# A strand and two helices against a cupredoxin-like fold

## The starting interface

The starting design was an 81-residue minibinder set against an EfeO-type cupredoxin-like domain-containing protein from Actinomycetes. Nothing was tested at the bench: all structures and changes in binding were computed.

Target sequence: MTVANGKVNPAPKRYDVPLGSTVRLTVNSDVVDEVHLHGYDVEETVRPGNPAVITFKADQPGLFEVETHESKRTLFQLQVS

Starting binder: SEDYEIALEYINAFINQAKRDIKEGKDVKQAKKLLKEAKKLKKDFLRNGLSLKAVSKRIAYIKKKFPLKGPFQFVHILIEQ

Computed backbone of the complex, before any changes:
Amino acid sequence: MTVANGKVNPAPKRYDVPLGSTVRLTVNSDVVDEVHLHGYDVEETVRPGNPAVITFKADQPGLFEVETHESKRTLFQLQVS
Amino acid sequence: SEDYEIALEYINAFINQAKRDIKEGKDVKQAKKLLKEAKKLKKDFLRNGLSLKAVSKRIAYIKKKFPLKGPFQFVHILIEQ
Repeated sequence: MTVANGKVNPAPKRYDVPLGSTVRLTVNSDVVDEVHLHGYDVEETVRPGNPAVITFKADQPGLFEVETHESKRTLFQLQVS
Repeated sequence: SEDYEIALEYINAFINQAKRDIKEGKDVKQAKKLLKEAKKLKKDFLRNGLSLKAVSKRIAYIKKKFPLKGPFQFVHILIEQ
């Protein structure tokens, strides 16, 4: 079991994800926003007090961005290999 | 627990952002007030065991009361092979 933390304001980070692993992302926000994981077509709403939880199998190699739409921020990148 | 770890990391990231804002001279008066409240939140969390939802709501409340520029968004990543 591997746990990695993302950066919070301001700089995004890149996380190495082994191909075939299961990933759970928990996103907290002080404002209402939409979290988008590019490449896997996952979107979730996050609200204060209601984190967005995204679970997916990393079965596609590549570099994928996770961003928040209303804030127009890249939170981090996932390098699947 | 995973929620305990996420909540603690979210609080610590919030404190660290306030410290960075003070060091950089950005909104120093607001950032100092926010830092004081964030440290109080950490103390309450460690003593009383607040849920992730409660921590998230408190952070949003503190941000509304003492605004820092931009959203405060935090991601936690769990990778399972």

The binder's C-terminal strand paired with a target strand, its Phe72, Phe74, His76, Leu78 and Glu80 hydrogen-bonding backbone to backbone with target Asp30, Asn28, Thr26, Arg24 and Thr22. Binder Val75 and Ile77 faced a hydrophobic patch around target Phe76, while binder Gln73 hydrogen-bonded to target Ser29, Asp33, Thr68 and Ser71.

Two binder helices flanked this pairing. From helix 1, Glu2 formed a salt bridge with target Arg24, and Ile6 and Tyr10 rested on target Thr26 and Asn28. Helix 3 lay along the target loop from Pro48 to Pro51 and reached target Asp30. Each round made substitutions in the working design, the best binder up to that point, and was judged against it.

## The paired strand and its flanks

In round 1, Ser56 to Asp with Ile79 to Gln appeared strongly detrimental to predicted binding. Binder Ser56 had hydrogen-bonded to the backbone of target Gly49; aspartate, which normally cannot donate a side-chain hydrogen bond, found no stable partner. Gln79 settled against target Pro18, which isoleucine had only grazed, and binder Ile6, Tyr10 and Lys57 lost their packing. The pair was discarded.

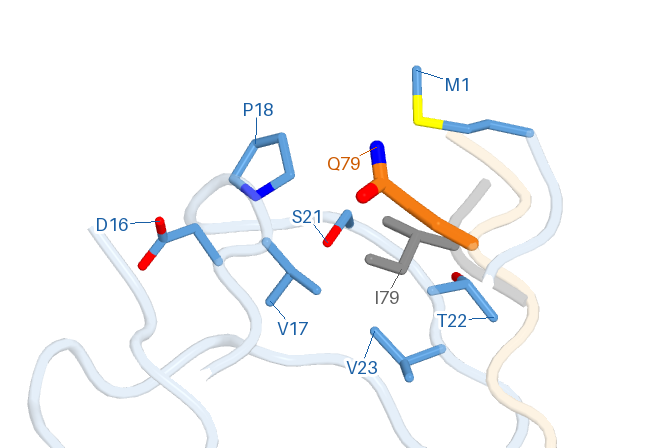
Ile79 to Gln near target Val17, Pro18 and Thr22, with the old side chain gray, the new one orange and target residues blue. Dashes in these pictures mark polar contacts in a single prediction; only those that persist from model to model count as bonds in the text.

With the working design as the baseline, round 2's Ile77 to Pro and Glu80 to Leu sharply lowered predicted affinity. The variant could not be placed reliably on the target. Binder Ile77 had nestled against target Tyr15, Leu25 and Phe76, and proline, lacking an amide hydrogen, probably disturbed the strand. Leu80 may also have contributed.

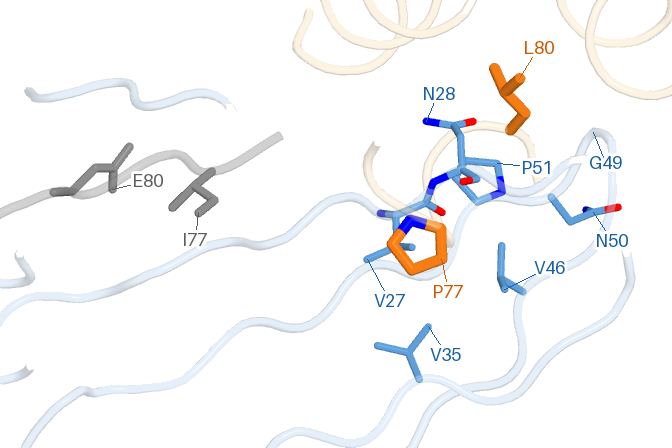
Ile77 to Pro and Glu80 to Leu, overlaid on the earlier pose, with target Val27, Asn28 and Pro51.

With Glu5 to Tyr and Ala60 to Leu in round 3, the binder was expected to bind less tightly. Tyr5 only brushed target Gly6, and Leu60 met the same target Asp30 and Pro48 as alanine had. Binder Ser56 moved its hydrogen bond from target Gly49 to Asn28, suggesting that the extra bulk nudged helix 3.

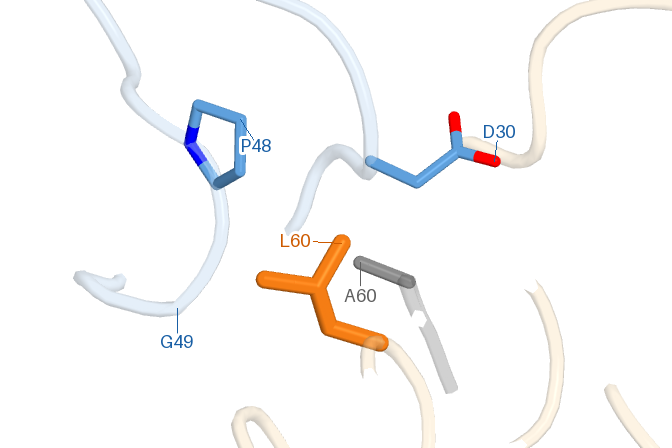
Ala60 to Leu beside target Asp30, Pro48 and Gly49.

Under round 4's Tyr10 to Thr and Ile79 to Phe, predicted affinity fell steeply, and no dependable binding arrangement emerged. Short threonine may have failed to reach target Asn28 as tyrosine did, or a rigid ring at binder position 79 may have crowded a surface that isoleucine had merely skimmed.

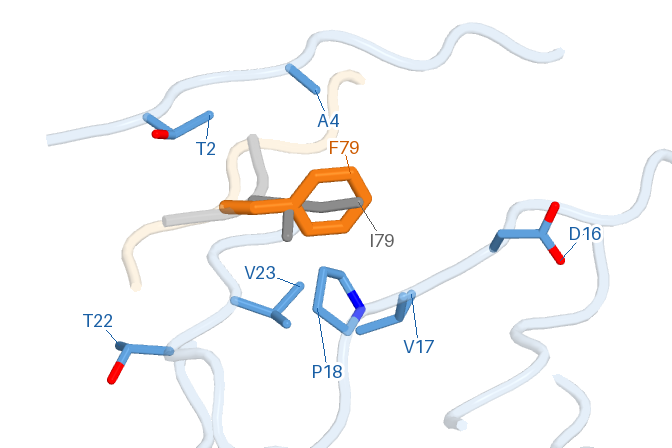
Ile79 to Phe among target Thr2, Val17, Pro18 and Val23.

In round 5, Gln17 to Thr with Ile77 to Ser appeared detrimental to modelled binding. Thr17 gave up a faint contact with target Asn9 and Pro10. Ser77 left target Tyr15 and Leu25, touching Val27 and Phe76 and making a backbone hydrogen bond with Asn5 as the binder shifted. Helix 1 lost its hold on target Arg24, Thr26 and Asn28. A small polar side chain probably filled the hydrophobic patch poorly.

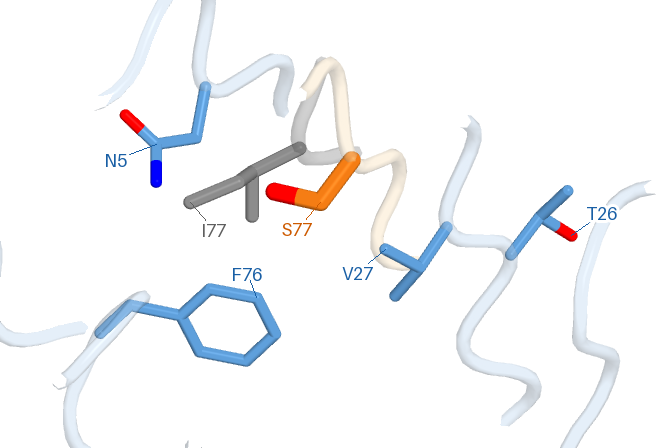
Ile77 to Ser near target Asn5, Val27 and Phe76, with the old binder overlaid on the new pose.

Relative to the working design, round 6's Glu9 to Ser and Phe74 to Met greatly lowered computed affinity. Binder position 9 remained peripheral. Met74 kept the backbone bond to target Asn28 but lost the ring's packing on target Val8, and helix 1 again left target Arg24, Thr26 and Asn28. The phenyl ring may have helped seat that helix.

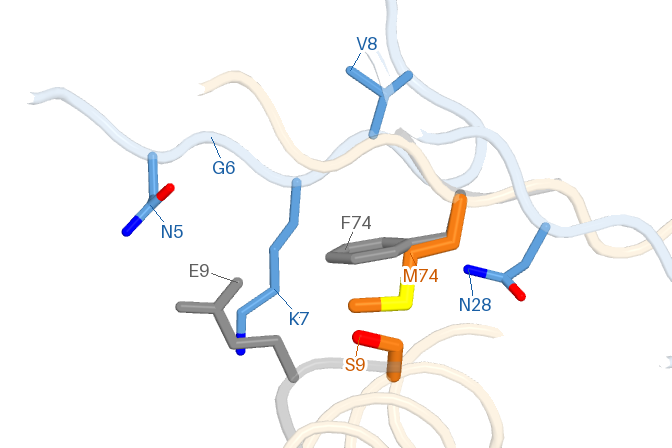
Phe74 to Met and Glu9 to Ser near target Lys7, Val8 and Asn28.

With Ile77 to Arg and Leu78 to Ala in round 7, the binder was expected to bind far less tightly, and its position became uncertain. Arginine put a charge where isoleucine had met target Leu25 and Phe76, while alanine removed most of a side chain that had covered target Thr2, Val3 and Arg24. The starting design still stood.

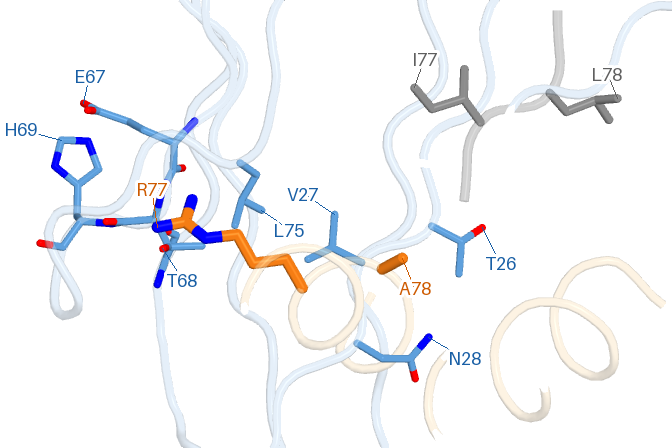
Ile77 to Arg and Leu78 to Ala, overlaid on the earlier pose, with target Thr26, Val27 and Leu75.

## The rim near target Asp30 and Arg24

Under round 8's Glu5 to Ile and Lys63 to Leu, predicted affinity moved upward. Neither residue at binder position 5 held a lasting target contact. Leu63 still lay against target Asp30 but gave up lysine's salt bridge, so the contacts did not explain the gain. Exposed ion pairs often contribute little, because their partners must shed water to meet. Both substitutions entered the working design.

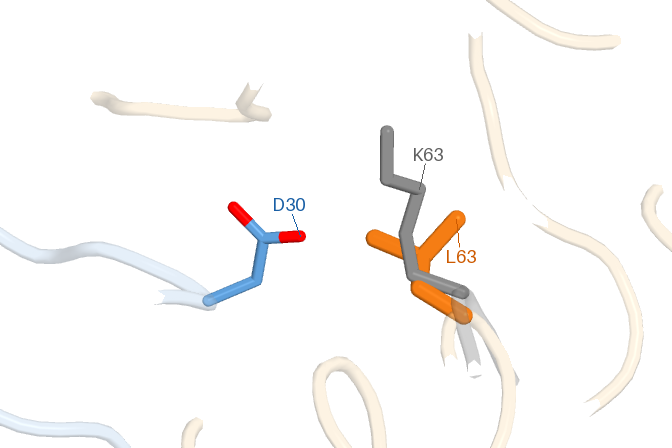
Lys63 to Leu beside target Asp30.

In round 9, Tyr10 to Leu with Leu78 to Ser appeared roughly inconsequential for predicted binding. Leu10 rested on target Asn28 as tyrosine had, so an aromatic ring seemed dispensable there. Ser78 lost leucine's packing on target Thr2 and Arg24 but kept the backbone bond to Arg24, perhaps this position's main contribution. The pair was not carried forward.

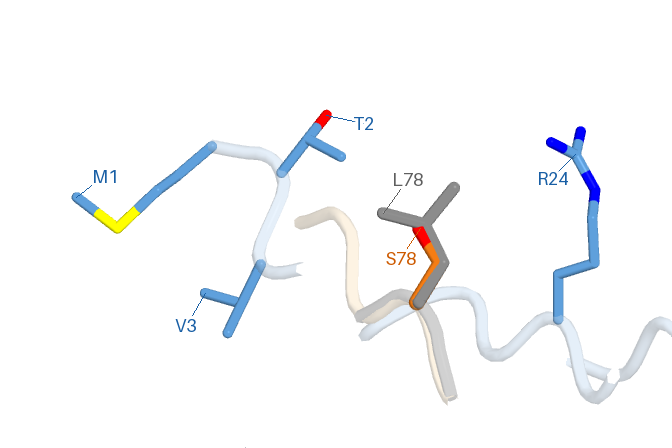
Leu78 to Ser near target Met1, Thr2, Val3 and Arg24.

## The hydrophobic patch and the Gly49 loop

Against the working design, round 10's Phe74 to Tyr and Val75 to Ala markedly lowered predicted affinity. Binder Phe74 had by then been lying on target Asn5 and Gly6, a contact tyrosine did not keep. Ala75 touched target Leu75 and Phe76 but lost valine's packing on target Val27 and its backbone bond to Asn5. Binder Glu2 also lost its salt bridge. Either the added hydroxyl or the smaller side chain could have loosened the fit.

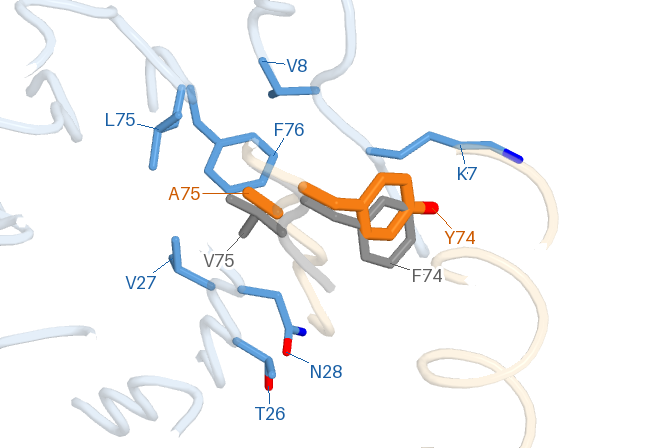
Val75 to Ala and Phe74 to Tyr near target Val8, Val27 and Phe76.

With Gln17 to His and Lys57 to Arg in round 11, the binder was expected to bind much less tightly. His17 lost glutamine's contact with target Val8. Arg57 scarcely reached target Gly49, where lysine had packed, and binder Lys53 left that residue too. Although the charge was conserved, the broad guanidinium group may have suited the loop poorly.

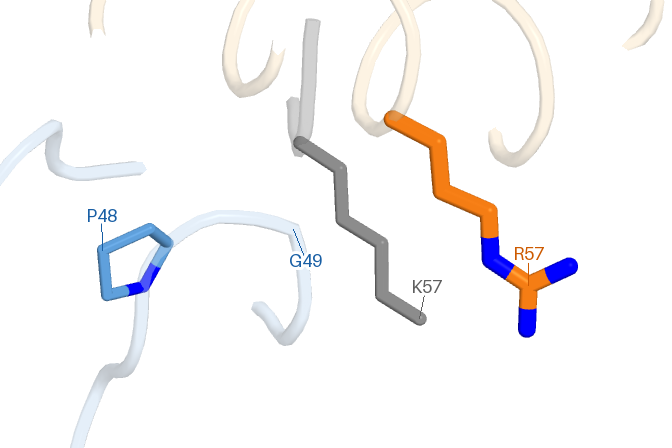
Lys57 to Arg beside target Pro48 and Gly49.

Under round 12's Val75 to Ile and Ile77 to Val, computed affinity dropped sharply. Ile75 added a contact with target Leu75, but Val77 no longer reached target Val3 or Tyr15, and helix 3 lost contacts with target Gly49 and Asp30. The swap merely moved one carbon along the strand, which suggested that the patch recognized shape as well as hydrophobicity.

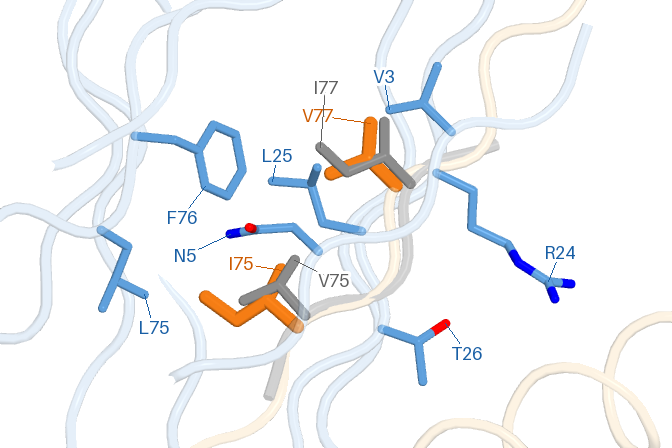
Ile77 to Val and Val75 to Ile among target Val3, Leu25, Leu75 and Phe76.

In round 13, Phe72 to Lys with Ile77 to Lys appeared highly detrimental to predicted binding, leaving no credible bound pose. Binder Phe72 had covered target Val8, and Ile77 had packed among target Val3, Tyr15, Leu25 and Phe76. Burying charged amines on these nonpolar surfaces would probably have been costly.

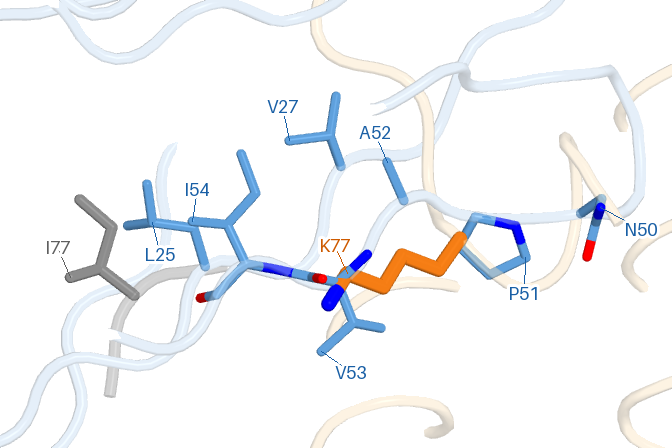
Ile77 to Lys, overlaid on the earlier pose, with target Leu25, Val27 and Ile54.

Taking the working design as the baseline, round 14's Glu9 to Asp and Ser56 to Val greatly lowered modelled affinity. Binder position 9 still made only glancing contact. Val56 pressed on target Asn28 and Gly49 but could not make serine's hydrogen bond, and binder Glu2, Ile6 and Lys53 lost their contacts. Together with round 1, this pointed to a preference for a small hydroxyl at position 56.

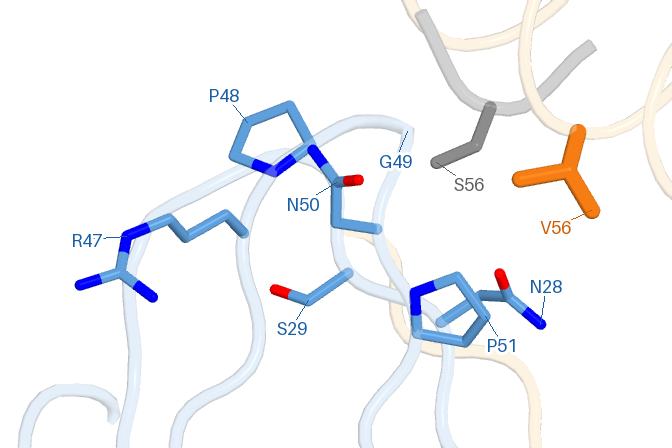
Ser56 to Val near target Asn28, Gly49 and Pro51.

With Val75 to Lys and Ile77 to Leu in round 15, far weaker binding was expected, and no pose could be trusted. Lysine brought a charge to the site that valine had filled against target Val27 and Phe76, the likelier difficulty. Leucine preserved hydrophobicity but lacked the beta branch that favors strands.

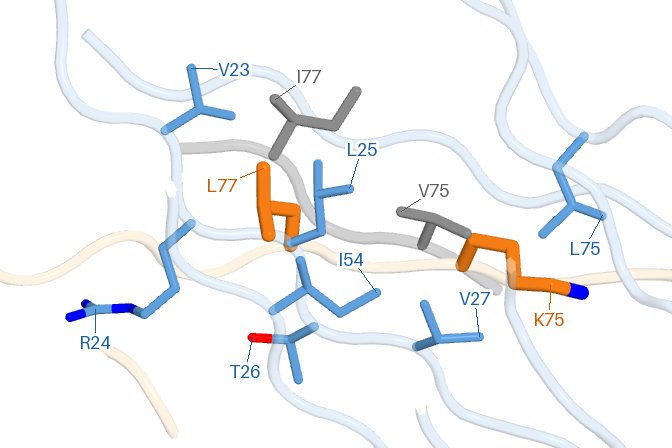
Val75 to Lys and Ile77 to Leu, overlaid on the earlier pose, with target Leu25, Val27 and Leu75.

## The ends of the strand

Under round 16's Pro71 to Glu and Ile79 to Val, predicted affinity moved far downward. Binder Pro71 had rested on target Val31, Ser71 and Arg73. Glutamate kept only Val31 and came close to target Asp33, where repulsion may have driven the accompanying shift in pose. Val79 still touched target Val17 but lost the backbone bond to target Met1.

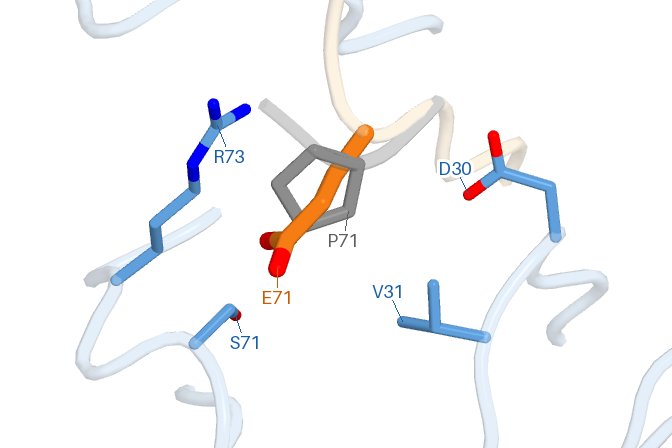
Pro71 to Glu near target Asp30, Val31, Ser71 and Arg73.

In round 17, Phe72 to Ile with Phe74 to Lys appeared severely detrimental to computed binding, and the binder had no well-defined placement. The two rings had covered target Val8, Asn5 and Gly6. A branched aliphatic group and a flexible charged one probably could not reproduce that flat cover.

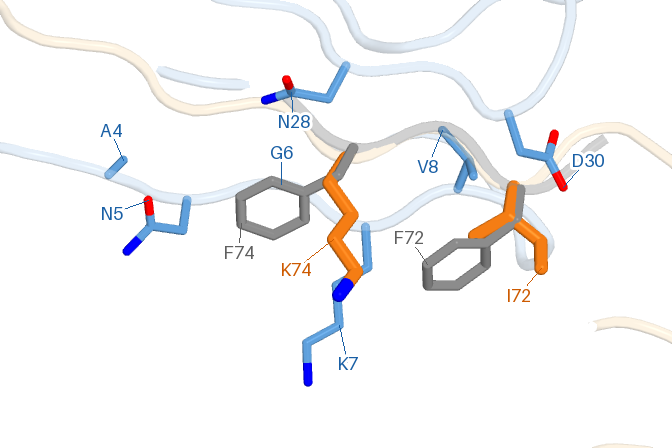
Phe72 to Ile and Phe74 to Lys near target Asn5, Gly6 and Val8.

Compared with the working design, round 18's Lys57 to Met and Ile79 to Gln raised predicted affinity. Met57 kept lysine's packing on target Gly49, and a slender, uncharged chain may have suited that loop better. Gln79 stayed against target Val17 without the backbone bond to target Met1. The contacts offered no clear reason for the gain, but Gln79's presence here made Asp56 the likelier liability in round 1. Both substitutions were kept.

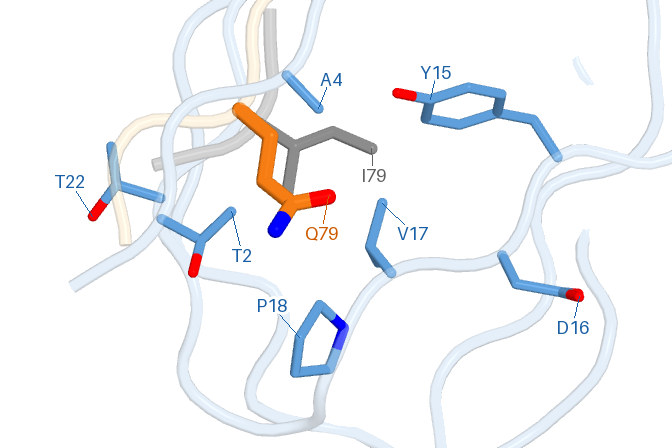
Ile79 to Gln among target Tyr15, Val17, Pro18 and Thr22.

## The whole interface

The best design carried Glu5 to Ile, Lys57 to Met, Lys63 to Leu and Ile79 to Gln. It was predicted to bind far better than the starting design, with a confidently modelled interface.

Final binder: SEDYIIALEYINAFINQAKRDIKEGKDVKQAKKLLKEAKKLKKDFLRNGLSLKAVSMRIAYILKKFPLKGPFQFVHILQEQ

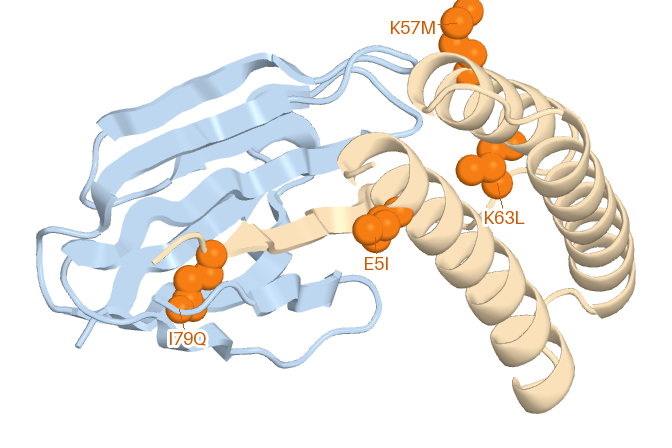
The final complex, with the target pale blue, the binder pale orange and the side chains that differ from the start as orange spheres.

Because substitutions came in pairs, each positional preference remained an inference. The predictions favored an intact binder strand paired along target Thr22 to Asp30, with Val75 and Ile77 fitted to the patch formed by target Tyr15, Leu25, Val27 and Phe76, and phenylalanine at binder positions 72 and 74. Binder Gln73 and its polar network were retained throughout but never varied.

Around that core, they favored Pro71 at the strand's entrance, Ser56 bonded to target Gly49, a small residue at binder position 60, and uncharged Met57 and Leu63 on helix 3. Binder positions 10, 78 and 79 were more forgiving, accepting leucine, serine and glutamine respectively. The predictions argued against charge, proline or altered shape at the hydrophobic patch, against replacing the two phenyl rings or Ser56, and against an acidic side chain near target Asp33.